Student: How does an antibody grip a surface that mixes charged side chains, a hydrophobic patch and a glycine-rich loop offering little but backbone? That is the problem at this site on the toxin HicA.

The target is: MTTPQKYRDVARFLRSRGWERTRQRGSHEVWSRTGGGAAFTLAQHRGEVSPGLIRQLQAAFDDTPSEWN

The starting antibody Fv is: VH: EVQLVQSGAEVKKPGASVKVSCKASGYTFTKLEIHWVRQAPGQGLEWIGGIYPGSGYTKYRQKFQGRVTMTADTSTSTVYMELSSLRSEDTAVYYCARGNPPDYDTDKNSGLAVWGQGTLVTVSS VL: DVQVTQSPSSLSASVGDRVTITCRSSQSRHNGFIIKSVSWYLHKPGKAPQLLIYEISNRASGVPDRFSGSGSGTDFTLTISSLQPEDFATYYCMQSYGETLTFGQGTKVEIK

Here is the predicted structure of the unmutated complex.
Amino acid sequence: MTTPQKYRDVARFLRSRGWERTRQRGSHEVWSRTGGGAAFTLAQHRGEVSPGLIRQLQAAFDDTPSEWN
Amino acid sequence: EVQLVQSGAEVKKPGASVKVSCKASGYTFTKLEIHWVRQAPGQGLEWIGGIYPGSGYTKYRQKFQGRVTMTADTSTSTVYMELSSLRSEDTAVYYCARGNPPDYDTDKNSGLAVWGQGTLVTVSS
Amino acid sequence: DVQVTQSPSSLSASVGDRVTITCRSSQSRHNGFIIKSVSWYLHKPGKAPQLLIYEISNRASGVPDRFSGSGSGTDFTLTISSLQPEDFATYYCMQSYGETLTFGQGTKVEIK
Repeated sequence: MTTPQKYRDVARFLRSRGWERTRQRGSHEVWSRTGGGAAFTLAQHRGEVSPGLIRQLQAAFDDTPSEWN
Repeated sequence: EVQLVQSGAEVKKPGASVKVSCKASGYTFTKLEIHWVRQAPGQGLEWIGGIYPGSGYTKYRQKFQGRVTMTADTSTSTVYMELSSLRSEDTAVYYCARGNPPDYDTDKNSGLAVWGQGTLVTVSS
Repeated sequence: DVQVTQSPSSLSASVGDRVTITCRSSQSRHNGFIIKSVSWYLHKPGKAPQLLIYEISNRASGVPDRFSGSGSGTDFTLTISSLQPEDFATYYCMQSYGETLTFGQGTKVEIK
């Protein structure tokens, strides 16, 4: 069962994979690869990323933190 | 001026390994991915893999998994691509390439905008 | 992995012709979480590839406005509105999805 994760932990993971936040408007952000050109939208609520978004990250990235399970 | 300067041409026998270097200058080395792309004679461009020097994270095309290793040396701003168990079909020009930073005002990204000069690797018996 | 098929593999054209090259992938751009990026490159023998178009429709710096890109879903197009002598080259599309990149097979544009 996937649980909410702290935004700062998700952001640290994404930066370790070469992604950066390129735009922010409130709780919605665009994250982009620093050299590859892909992008996605991340949302947070009260400093947390929802289990639904965490599942999407797990489907899109290899070897996501085991703590996200 | 952003530059990627690659090591010189190599001639190898089948079964050997080759290690090609790509020295980056003109930007913050740890902030942008570097990718390796090759072109064999009469063939198209083929992505081999990439490395993010900021963390050392690598991703390889599945076809090369197990034969390729990419590393980054932040003290010299140099990435390396090592390809082992060479075969004649690995004869190609090998390029390193870097993308541009994302455009923070438009959320748009660049493709691979900066390329090294290429390194010819010839594998022959 | 994503399959990227480019067509045609070659074409012959005259200076002034309109040229259209297509790039098709096995994965839709509308996979709602990760928006893939499509870029186009020009490649001449003995030179490194040159970025022409990034993120589907944006021209790279210094690229003439006769080059344009479009597309959505699985189908993307590079158009050269009026072919010039310096445009005879091989063209590649590249798709970026998640952590991987994939090139099309290339399209050689030759003088008629």

Tutor: We can compare mutations, bearing in mind that every structure and binding change here is computed, not measured. Each design is judged against the template, the best so far. Numbering is sequential along each chain; antibody residues are marked heavy or light, and the rest are HicA's.

Student: What comes of histidine in place of heavy Glu33, which forms a salt bridge with Arg33, and lysine in place of light Ile35, which rests against Ala39 and pairs with its backbone?

Tutor: The modelled interface improves, and this design becomes the template. The histidine lies against Gly18 and Arg33 and hydrogen-bonds to Thr34 and the Arg17 backbone, while the lysine keeps only the backbone pairing. The new bonds may outweigh the salt bridge, but neither mutation is tested alone.

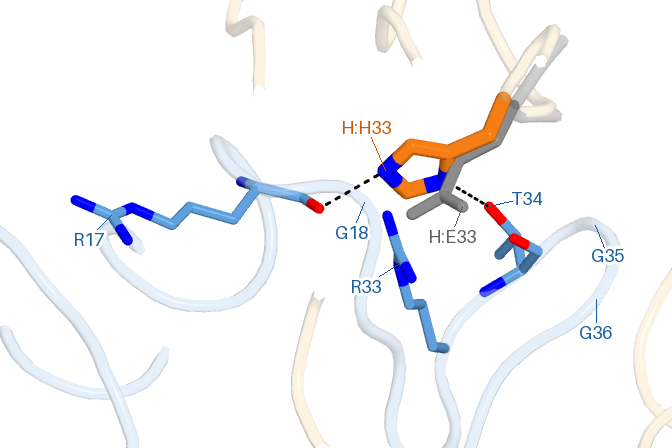
Histidine (orange) in place of heavy Glu33 (gray), with target Arg17, Gly18, Arg33 and Thr34 (blue). These views use one predicted model apiece and draw its polar contacts as dashes; the discussion ignores those that don't recur across predictions.

Student: And valine in place of light Leu101, which only grazes Arg33?

Tutor: The modelled interface holds level, so the template stays. Valine grazes Arg33 too, suggesting that the longer side chain adds little.

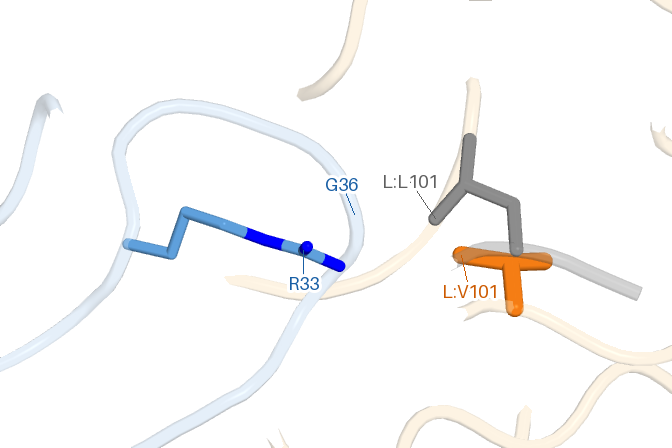
Valine in place of light Leu101, with target Arg33 and Gly36.

Student: Heavy Ser55 hydrogen-bonds to the Ser16 backbone, and heavy Gly99 brushes Gly35 and Gly36. What about aspartate in place of that serine and proline in place of that antibody glycine?

Tutor: The modelled interface deteriorates sharply. No reliable pose emerges, so contacts cannot explain why. Proline might distort the antibody loop, or aspartate might bring an unwelcome charge.

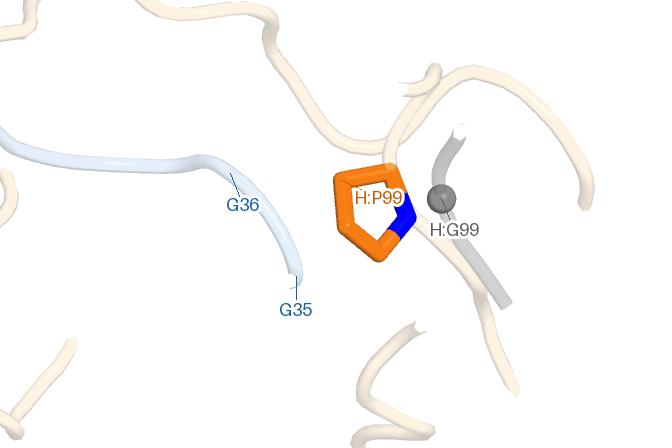
Proline in place of heavy Gly99, with target Gly35 and Gly36.

Student: How about glutamate in place of heavy Asp107, which hydrogen-bonds to Thr22 and touches Arg23 and Val30?

Tutor: Little changes in the modelled interface. Glutamate still touches Arg23 and Val30 and forms a salt bridge with the arginine, but loses the Thr22 bond, perhaps an even trade.

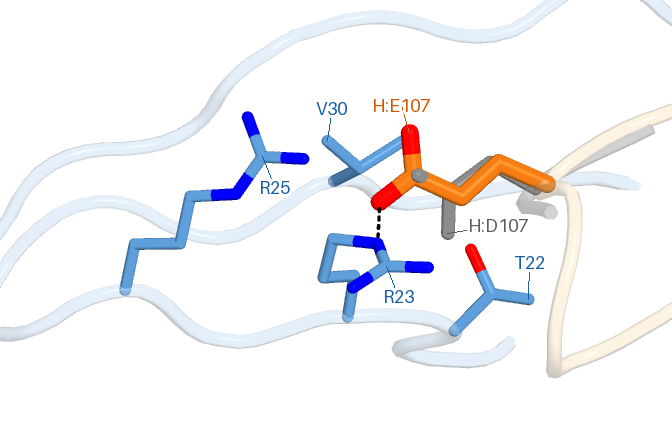
Glutamate in place of heavy Asp107, with target Thr22, Arg23 and Val30.

Student: Suppose arginine in place of heavy Lys59, the salt-bridge partner of Asp62, accompanies valine in place of light Leu101.

Tutor: That leaves the modelled interface about the same. Arginine keeps the bridge, and valine has no lasting contact. Either positive side chain seems to serve Asp62.

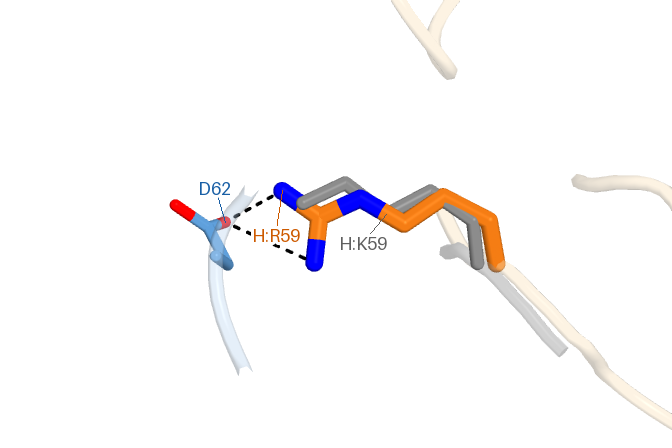
Arginine in place of heavy Lys59, with target Asp62.

Student: What of isoleucine in place of heavy Pro102, which sits against Thr22, Ser32 and Thr34?

Tutor: The modelled interface is essentially unchanged. Isoleucine covers the same residues, so nonpolar contact probably matters more here than proline's ring.

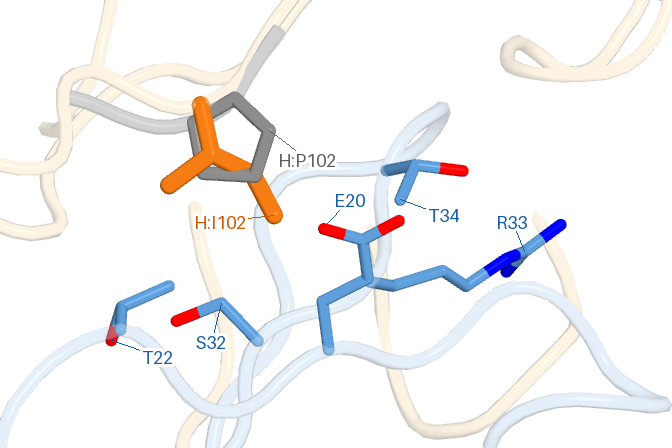
Isoleucine in place of heavy Pro102, with target Thr22, Ser32 and Thr34.

Student: And that isoleucine together with phenylalanine in place of heavy Asn109, which touches Gly37 and hydrogen-bonds to the Ala38 backbone?

Tutor: Again the modelled interface holds steady, and the template stays. Isoleucine also reaches Arg33, while phenylalanine settles against Gly36. The asparagine's hydrogen bond appears dispensable.

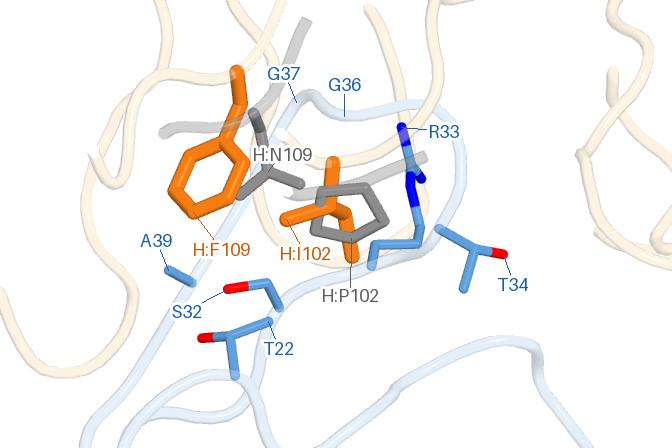
Isoleucine in place of heavy Pro102 and phenylalanine in place of heavy Asn109, with target Thr22, Arg33, Thr34 and Gly36.

Student: Light Phe33 lies on Phe40, Leu53, Gln56 and Leu57. What follows from lysine in its place, plus leucine in place of heavy Gly99, beside Gly35 and Gly36?

Tutor: A large deterioration of the modelled interface. Lysine gains a backbone bond to Thr41 but leaves Leu57. Leucine presses on Gly35 and Gly36, and hydrogen bonds from heavy Lys31 and heavy His33 to Thr34 disappear. Charge on a hydrophobic patch and crowding at the target's loop are both plausible causes.

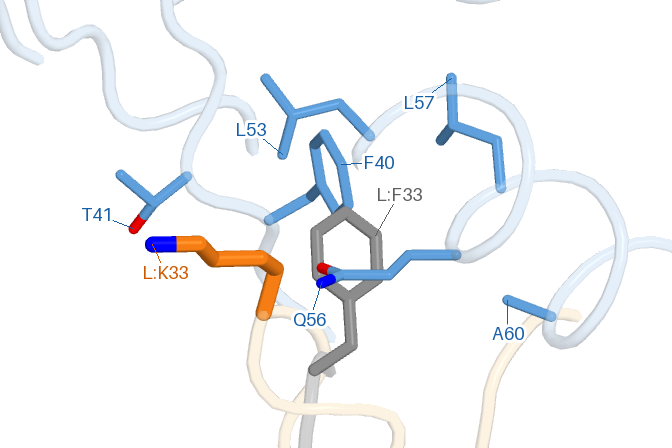
Lysine in place of light Phe33, with target Phe40, Thr41, Leu53, Gln56 and Leu57.

Student: What if leucine in place of heavy Gly99 comes with leucine in place of light Ser37, which hydrogen-bonds to the Gly37 backbone?

Tutor: The modelled interface deteriorates. The heavy leucine meets Gly35, and the light one touches Gly37 and Ala38 without serine's bond. Heavy His33 and heavy Asp107 also lose hydrogen bonds, so bulk at either position may nudge the target out of place.

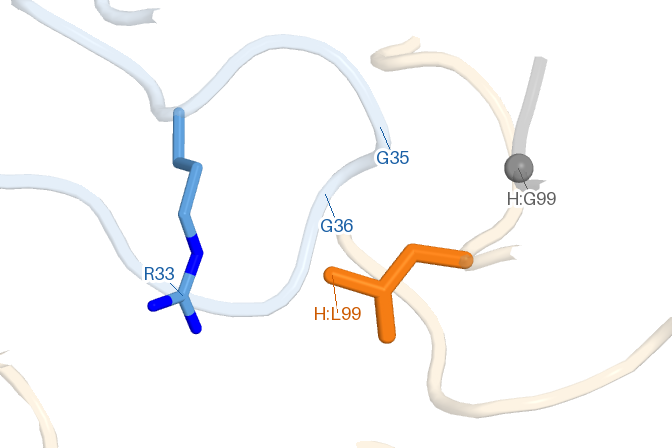
Leucine in place of heavy Gly99, with target Arg33, Gly35 and Gly36.

Student: How about alanine in place of light Gly98, which skims Trp19, Arg33 and Ala38?

Tutor: Here the modelled interface improves, and alanine joins the template. It contacts Ala60, and its backbone hydrogen-bonds to Arg33, while light Glu99 exchanges its own bond to Arg33 for one to the Asp62 backbone. The methyl group probably fills a small gap and may steady the antibody loop.

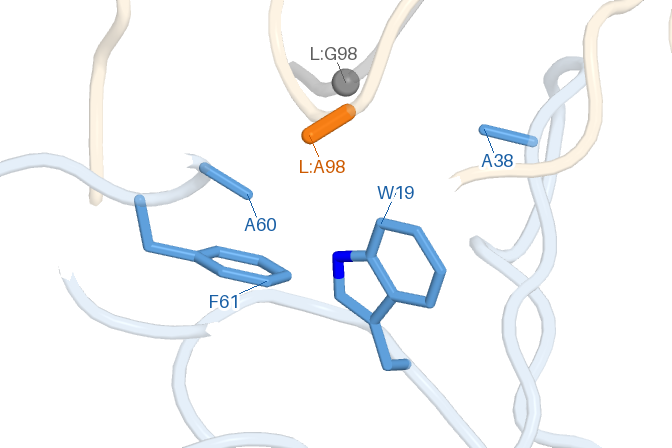
Alanine in place of light Gly98, with target Trp19, Ala38, Ala60 and Phe61.

Student: And arginine in place of light Asn31 with phenylalanine in place of light Lys36? Neither old residue touches the target consistently.

Tutor: The modelled interface improves, so both enter the template. Arginine makes no lasting contact, and phenylalanine only brushes Ala38. Heavy Tyr104 gains contact with Glu20, while light Ser37 and light Ser96 lose their bonds to Gly37. These contacts do not explain the gain; an effect on loop shape is possible.

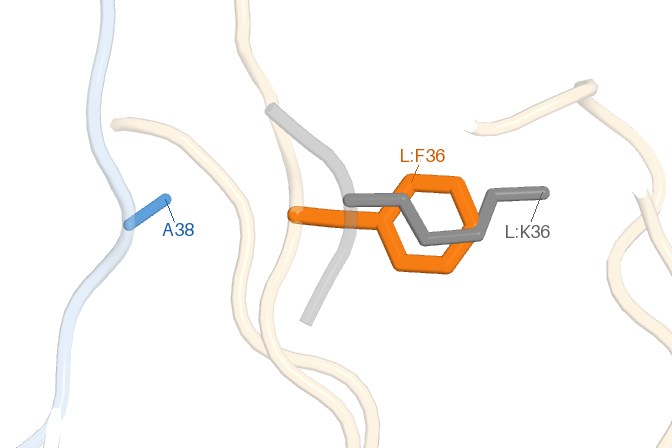
Phenylalanine in place of light Lys36, with target Ala38.

Student: Heavy Tyr104 hydrogen-bonds to Glu20 and leans on Thr22, while heavy Asn109 now touches Gly37 and Ala38. What about proline in place of the tyrosine and histidine in place of the asparagine?

Tutor: The modelled interface stays about level, and neither is kept. Proline scarcely reaches Thr22 and Arg23, but histidine hydrogen-bonds to Ser32, so a gain may offset a loss.

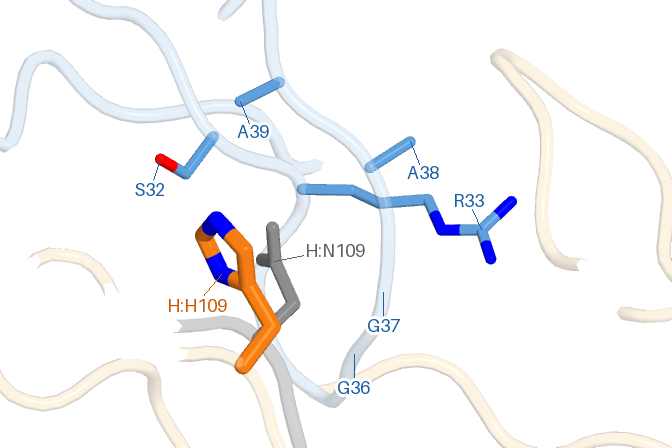
Histidine in place of heavy Asn109, with target Ser32, Gly37 and Ala38.

Student: Consider arginine in place of heavy Pro102, now against Glu20, Thr22, Ser32 and Thr34, with threonine in place of heavy Asp107, which touches Thr22 and Val30 and now forms a salt bridge with Arg23.

Tutor: With that pair, the modelled interface deteriorates. Arginine forms a salt bridge with Glu20, but heavy Tyr104 loses its hold there, and threonine merely grazes Thr22. The new charge pair apparently cannot repay the lost contacts, though the blame cannot be divided.

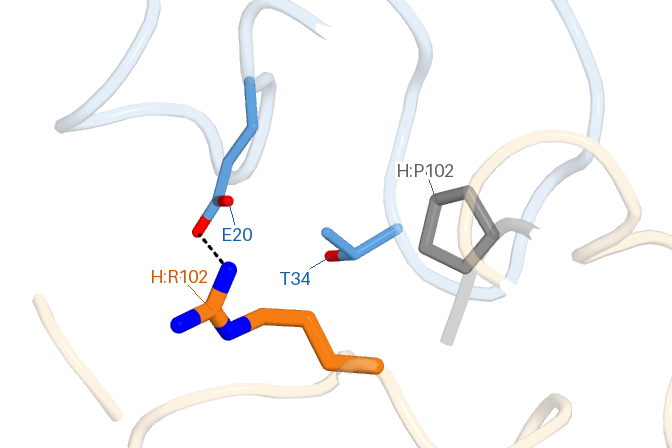
Arginine in place of heavy Pro102, with target Glu20 and Thr34 and the old binder laid onto the new pose.

Student: What about valine in place of light Phe36, with its faint contact to Ala38?

Tutor: The modelled interface deteriorates, and valine has no steady contact with the target. This single mutation shows that phenylalanine suits the position better than valine, perhaps because its ring supports the loop carrying light Phe33.

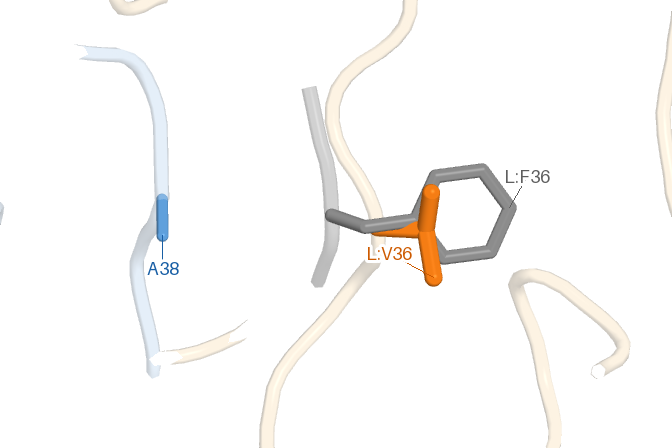
Valine in place of light Phe36, with target Ala38.

Student: Heavy Gly99 now bonds backbone to backbone with Gly35. What happens with leucine in its place and arginine in place of light Thr100, which skims Arg33?

Tutor: The modelled interface deteriorates greatly. Arginine forms a salt bridge with Asp62, but leucine lies against Gly35 and Gly36 without the backbone bond. Every design replacing heavy Gly99 fares worse, suggesting that only glycine fits comfortably, although another mutation is always present.

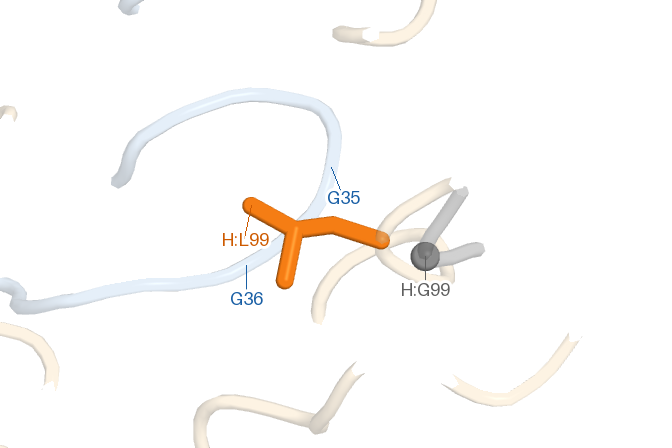
Leucine in place of heavy Gly99, with target Gly35 and Gly36.

Student: And aspartate in place of heavy His33, which bonds to the Arg17 and Thr34 backbones, with proline in place of heavy Asn109, against Gly37 and Ala38?

Tutor: This modelled interface deteriorates too. Proline keeps those contacts, while aspartate trades histidine's for a salt bridge with Arg33. Backbone bonds from heavy Lys31, heavy Gly99 and light Ala98 also vanish. Histidine seems preferable to either acid here, though proline may share the blame.

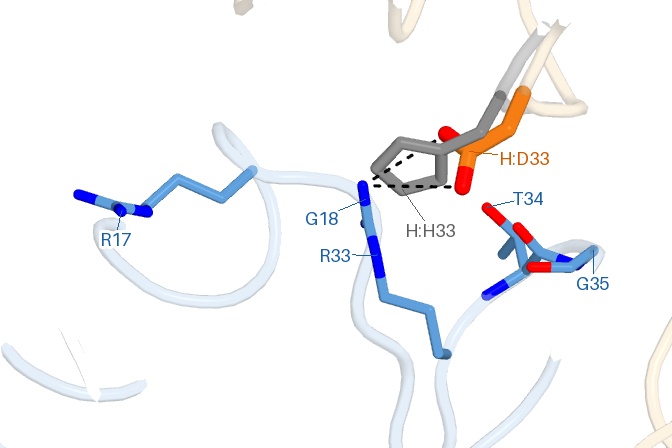
Aspartate in place of heavy His33, with target Arg17, Gly18, Arg33 and Thr34.

Student: Which design comes out best overall?

Tutor: The template carrying heavy His33, light Arg31, light Lys35, light Phe36 and light Ala98. Its modelled interface improves greatly on the start and is predicted with confidence.

Its sequence is: VH: EVQLVQSGAEVKKPGASVKVSCKASGYTFTKLHIHWVRQAPGQGLEWIGGIYPGSGYTKYRQKFQGRVTMTADTSTSTVYMELSSLRSEDTAVYYCARGNPPDYDTDKNSGLAVWGQGTLVTVSS VL: DVQVTQSPSSLSASVGDRVTITCRSSQSRHRGFIKFSVSWYLHKPGKAPQLLIYEISNRASGVPDRFSGSGSGTDFTLTISSLQPEDFATYYCMQSYAETLTFGQGTKVEIK

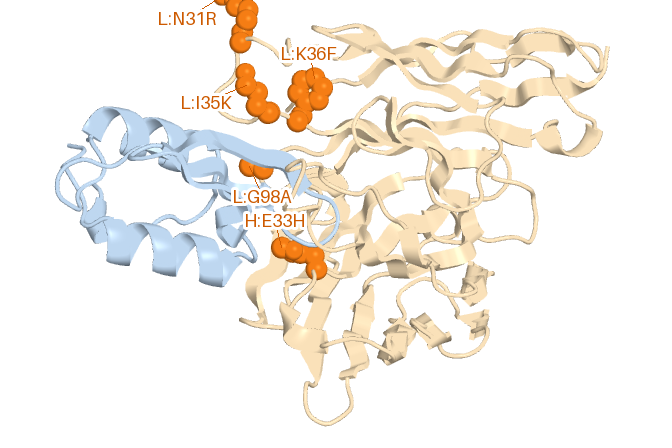
The final complex, with the target pale blue, the binder pale orange and side chains that differ from the start as orange spheres.

Student: So what does this target want from a binder?

Tutor: The predictions favor a close, hydrogen-bonded fit around the target stretch from Arg33 to Ala39: histidine at heavy 33, glycine at heavy 99, alanine at light 98 and backbone pairing at light 35. Light Phe33 and light Ile34 give nonpolar cover around Phe40, and phenylalanine at light 36 seems to help indirectly.

Charged partners complete the modelled interface, with a base at heavy 59 for Asp62, an acid at heavy 107 for Arg23, and light Glu99, never varied, for Arg17. Heavy 102 accepts proline or isoleucine.

The predictions argue against bulk beside the target's glycine-rich loop, charge on its hydrophobic patch, and salt bridges bought at the cost of existing hydrogen bonds and packing, though these warnings all rest on paired mutations.